Q: The surface this nanobody covers is a mostly helical patch, with a short stretch of strand, on a kinase from Bacillales. Both chains are numbered sequentially, without an antibody numbering scheme.

The target, possibly one domain of the kinase: MKLGIMCGMPLSGKSTYAKMLQDQGWVRVSLDDIRLALHGEIYKAEAEPLVWESAELMVKSLLKSGHNVIVDTTNRTRERRKRWIRVAKEFGLTLKIYYVDTDYKTCKERNKPLKRLSQDVLKQIYNEFQTPTPDEGKIIKVN

The starting binder: DVQLQASGGGSVQAGGSLRLSCVASQNLSSLKAIGWYRQVPGSQRERVALIMIVVTLYAGSVEGRFTISRDNAKNSIYLQMNNLKPEDSAVYYCRALLDRIYWGQGTQVTVSS

How do they meet?

A: The patch includes target residues D33 to G40, a helical face bearing S54, L57, M58, S61 and L62, and the strand from V27 to V29. The binder's CDR2 lays hydrophobic side chains across the helices, while its K32 forms a salt bridge with target D33. Binder Y37, R47 and R95 hydrogen-bond to the target backbone. All the structures and binding effects here, however believable, are computed rather than measured.

Q: What does the binder mutation R95S do?

A: R95, in CDR3, hydrogen-bonds to the backbone of target L36 and A37. With serine there, predicted affinity falls sharply, and the starting design remains the parent sequence. The model cannot place this mutant reliably on the target. Serine is probably too short to reach the backbone that arginine engages.

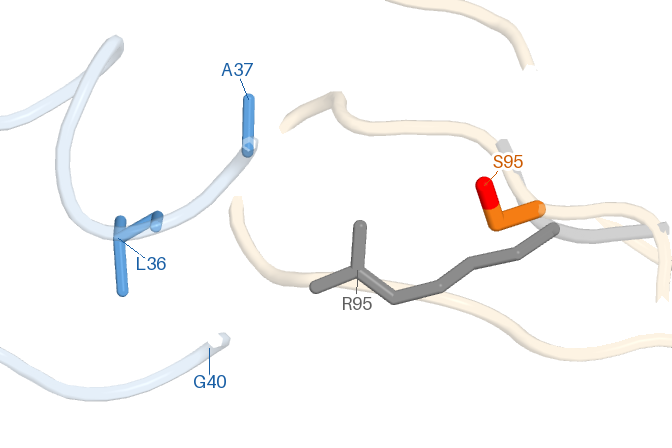
R95S beside target L36, A37 and G40, with the old side chain gray, the new one orange and target residues blue. Throughout, dashed lines are the polar contacts of just the one model drawn; the discussion ignores those that don't recur across predictions.

Q: What about I53L together with V55L?

A: Both sit in CDR2, where I53 rests against target M58 and V55 against target L57 and M58. The mutant scores above the parent sequence and takes its place. Both leucines keep those contacts and L55 also reaches target S54, although binder A33 draws away from target A37. Leucine may fit this hydrophobic face better at one or both positions, but neither mutation can be credited alone.

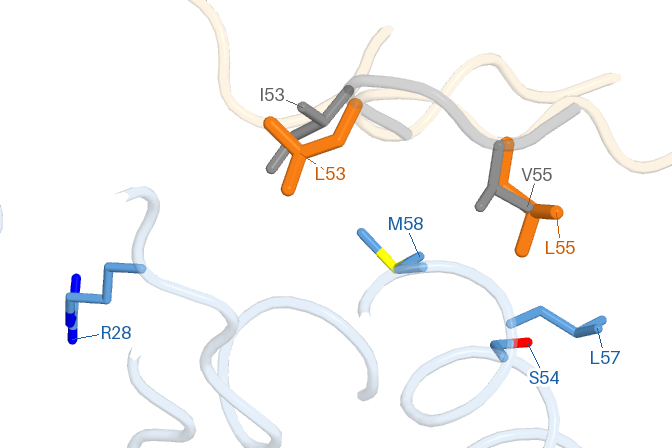
I53L and V55L with target R28, S54, L57 and M58.

Q: And L28I, in CDR1?

A: Binder L28 makes no lasting contact with the target. Predicted affinity is about unchanged, so the parent sequence stays. Isoleucine makes no lasting contact either, which probably explains why this conservative swap matters so little.

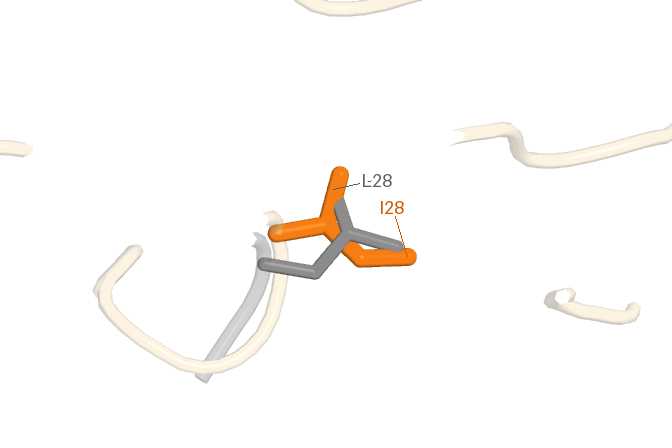
L28I, with no target residue near enough to draw.

Q: What happens with V54G?

A: Binder V54, in CDR2, leans on target L62. By the model, the mutant is more likely to bind, and it becomes the parent sequence. Glycine has no steady contact of its own, but binder M52 now meets target D33 and binder L53 meets target V29. A hydrogen bond to the backbone of target L38 also passes from binder R47 to Y37. Glycine's small size or backbone freedom may let the neighbouring side chains settle more closely.

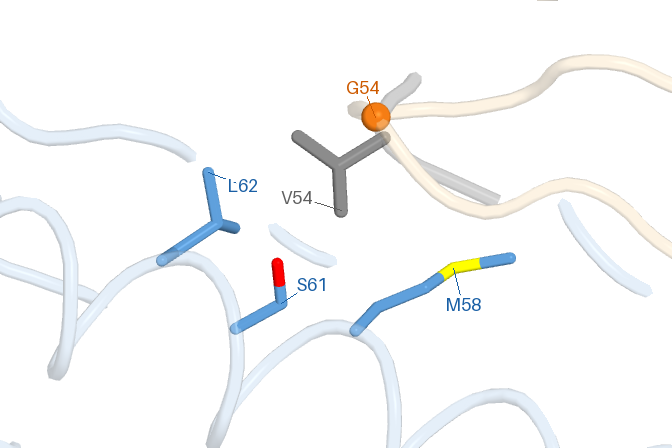
V54G with target M58, S61 and L62.

Q: How does T56I fare?

A: T56 is also in CDR2, but has no consistent partner on the target. The mutant scores about level with the parent sequence and is not kept. Isoleucine finds no partner either, so its extra hydrophobic surface seems to go unused.

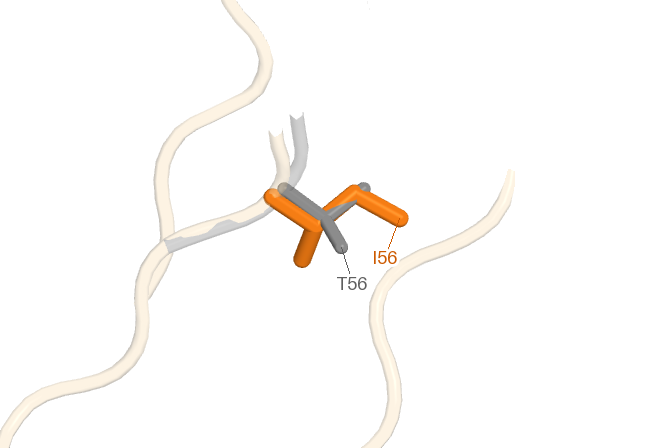
T56I, with no target residue within drawing range.

Q: Suppose L28I and T56I are combined with L98K?

A: None of the three original residues, including L98 in CDR3, steadily touches the target. Predicted affinity stays about the same, as does the choice of parent sequence. The replacements also form no steady contacts, and binder L55 loses its contact with target S54 at no evident cost. These positions seem to lie outside the working interface.

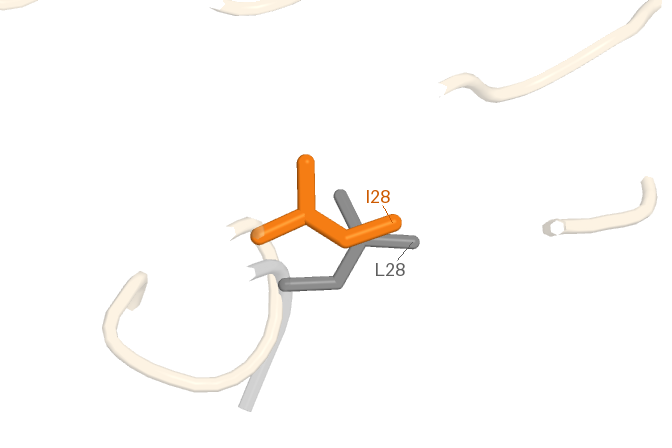
L28I in the triple mutant, with no target residue close enough to show.

Q: What comes of L53M, L55P and I101P together?

A: Binder L53 lies against target V29 and M58, and L55 against target S54, L57 and M58. I101, in CDR3, only grazes target L36 and G40. This mutant scores far below the parent sequence and is dropped. No dependable bound arrangement emerges, so contacts cannot explain the loss. Proline restricts the backbone and could distort either loop, but the three effects cannot be separated.

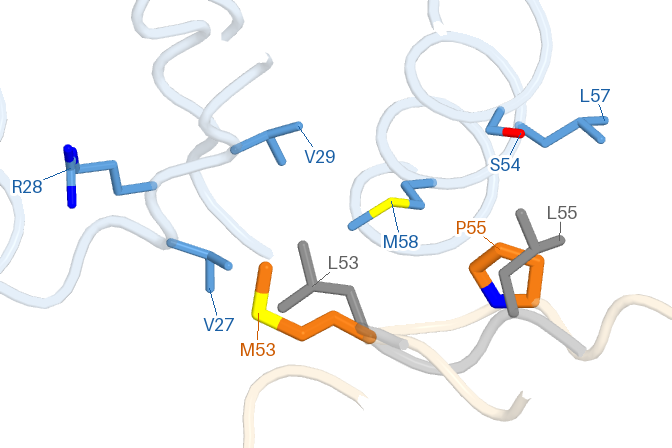
L53M and L55P with target V27, R28, V29, S54, L57 and M58.

Q: And L53M paired with R95Y?

A: L53 spans target V29 and M58, while R95 bonds to the backbone of target L36 and A37. The model makes this mutant much less likely to bind, so the parent sequence stands. M53 keeps only target M58, Y95 bonds only to target A37, and binder L97 loses its packing against that alanine. Both parts of the interface thin out, and either mutation could be responsible.

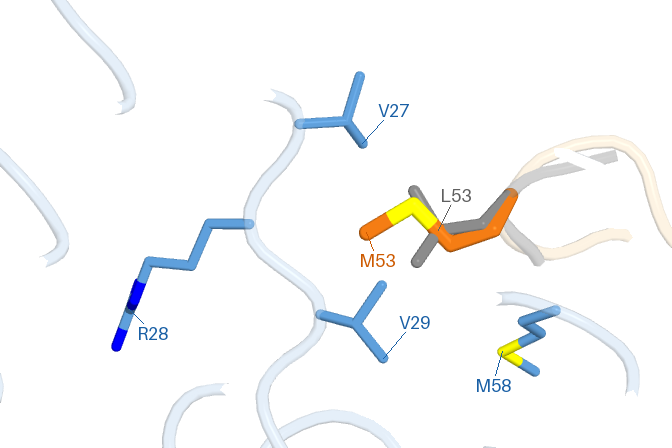
L53M with target V27, R28, V29 and M58.

Q: What is predicted for A33P, L50I and I101L?

A: Binder A33, in CDR1, brushes target A37, and binder L50, in CDR2, sits against the same residue. I101 lightly touches target L36 and G40. Predicted affinity falls steeply, and none of the mutations is kept. With no reliable placement for the mutant, the cause is uncertain. Proline might strain the end of CDR1, or isoleucine's branch near the backbone might fit poorly over target A37.

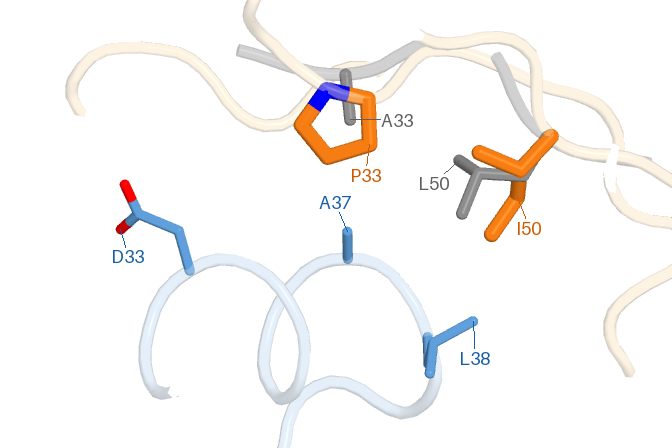
L50I and A33P laid onto the earlier design's pose, with target D33, A37 and L38.

Q: How about L55V, T56I and I101V?

A: L55 contacts target S54, L57 and M58, T56 has no steady partner, and I101 skims target L36 and G40. Predicted affinity rises, making this the new parent sequence. V55, the starting residue again, holds target L57 and M58, I56 remains free, and V101 just brushes target L36. These contacts do not explain the gain. T56I alone makes little difference, which points toward one of the valines or the combination.

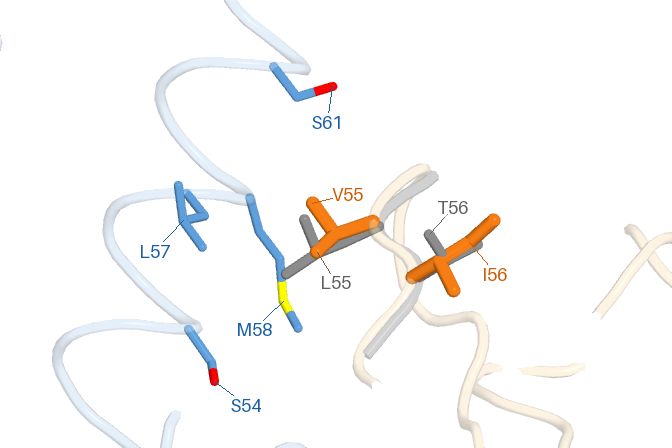
L55V and T56I with target S54, L57, M58 and S61.

Q: What do L50H and R95W do together?

A: Binder L50 covers target A37 and L38, and R95 bonds to the backbone of target L36 and A37. The mutant is far less likely to bind, by the model, and the parent sequence is retained. No convincing complex is predicted. Histidine brings polarity to a hydrophobic contact, and tryptophan lacks arginine's flexible reach and multiple hydrogen-bond donors, so either could disrupt this area.

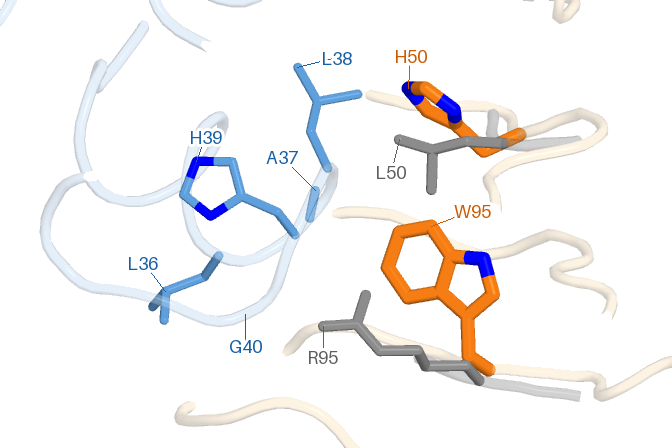
R95W and L50H with target L36, A37, L38, H39 and G40.

Q: And L53I with R95G?

A: L53 touches target V29 and M58, and R95 holds the backbone of target L36 and A37. The pair scores far below the parent sequence and is set aside. I53 shifts to target L62, and G95 has no stable contact. Binder Y37 loses its bond to target L38 and binder M52 leaves target D33, though V101 now rests on target L36. Losing arginine's hydrogen bonds is a likely cause, given R95S, but L53I may contribute.

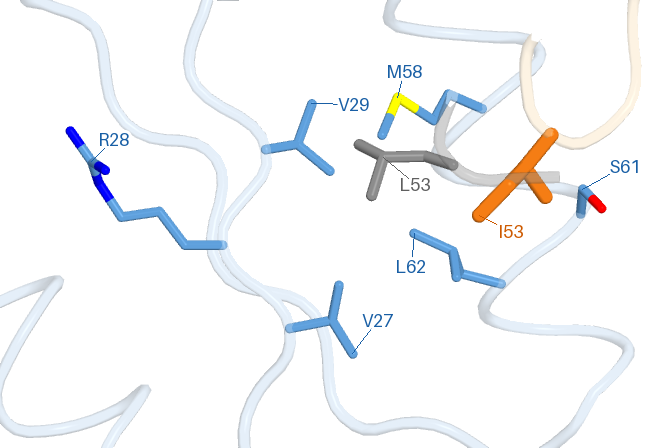
L53I with target V27, R28, V29, M58, S61 and L62.

Q: What does M52I do by itself?

A: M52, in CDR2, reaches target D33, I34, A37 and M58. Predicted affinity falls a long way, so methionine stays. Isoleucine retains only target I34 and M58, and binder V55 loses target L57. The long, flexible methionine seems to bridge the two helical stretches in a way that a shorter, branched side chain cannot.

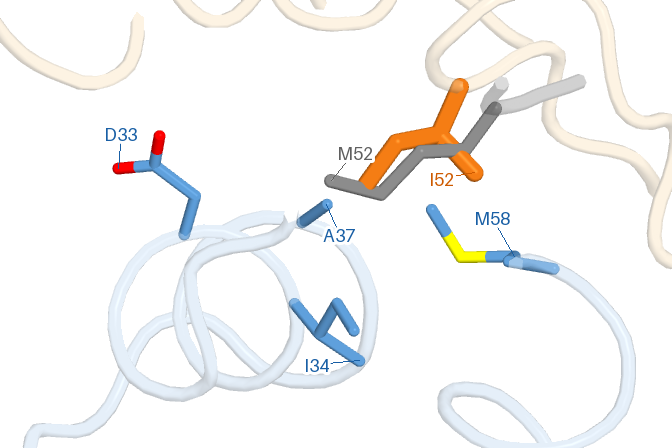
M52I with target D33, I34, A37 and M58.

Q: What about K32N?

A: K32, in CDR1, lies against target D33 and forms a salt bridge with it, but is also near the positive charge of target R28. The mutant scores below the parent sequence and is not carried forward. Asparagine scarcely reaches target D33. The salt bridge and packing are probably worth more than any relief from charge repulsion.

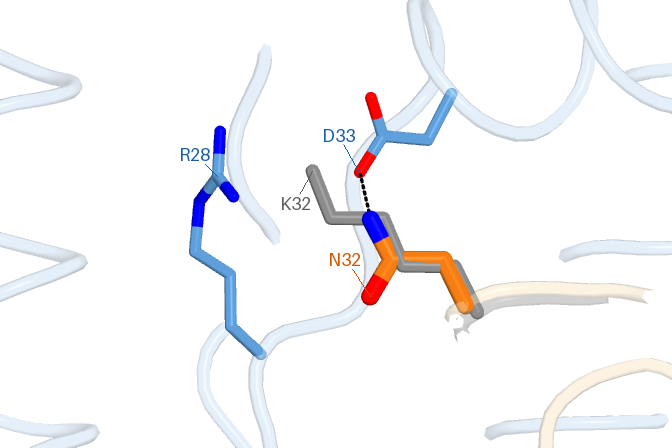
K32N with target R28 and D33.

Q: How do L53N, G54I and V55I fare together?

A: L53 contacts target V29 and M58, G54 grazes target S61, and V55 rests on target L57 and M58. By the model, binding is much less likely, and the parent sequence holds. N53 keeps only target M58, I54 meets target S61 and L62, and I55 keeps valine's partners. Binder M52 loses target D33, while binder A33 gains target A37 and K32 moves away from target R28. A polar residue at 53 may suit the hydrophobic surface poorly, and bulk at 54 may undo glycine's benefit, but neither effect is isolated.

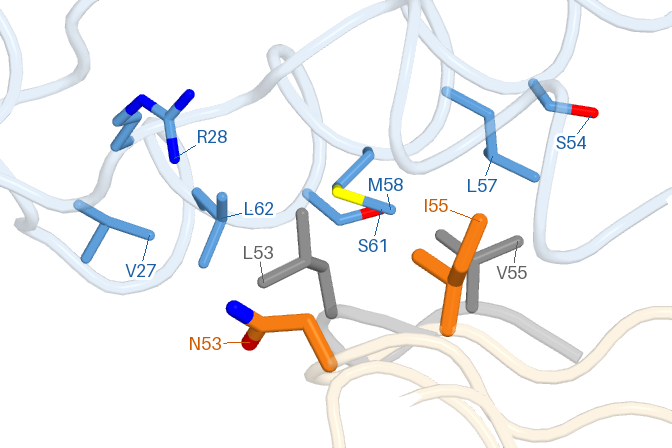
L53N and V55I with target V27, R28, S54, L57, M58, S61 and L62.

Q: Which design is best overall?

A: It is the parent sequence carrying I53L, V54G, T56I and I101V, with position 55 back at valine. It scores far above the starting design, and its interface is predicted with confidence.

Its sequence: DVQLQASGGGSVQAGGSLRLSCVASQNLSSLKAIGWYRQVPGSQRERVALIMLGVILYAGSVEGRFTISRDNAKNSIYLQMNNLKPEDSAVYYCRALLDRVYWGQGTQVTVSS

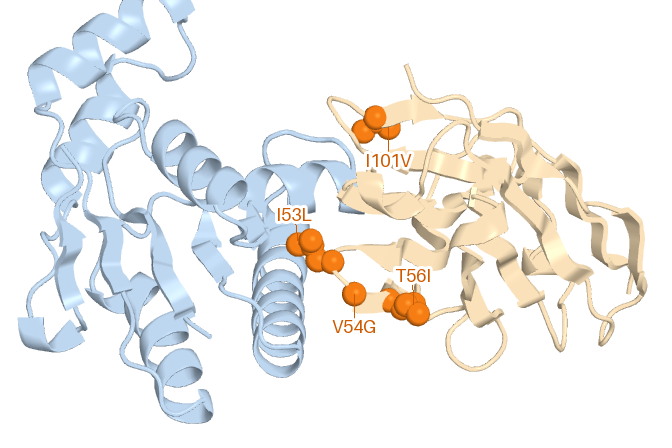
The final complex, with the target pale blue, the binder pale orange and side chains that differ from the start as orange spheres.

Q: What does this target want from a binder?

A: The predictions favor hydrogen bonds to the target backbone from L36 to L38, supplied by binder R95 and Y37, with binder R47, L50 and L97 packed around that stretch. They favor a positive side chain at binder 32 for target D33, and a long, flexible methionine at 52 spanning target D33, I34, A37 and M58. In the rest of CDR2, the preferred arrangement is leucine at 53 against target V29 and M58, glycine at 54, and valine at 55 against target L57 and M58. The swaps tried at binder 28, 56 and 98 appear to matter little.

The predictions argue against replacing binder R95, putting isoleucine at 52 or giving up the K32 salt bridge. Prolines in the binding loops and polar residues at binder 50 or 53 also look risky, though they appear only alongside other mutations. More contact at a single position is not always favored: at binder 54, the model prefers no side chain to a valine that touches the target.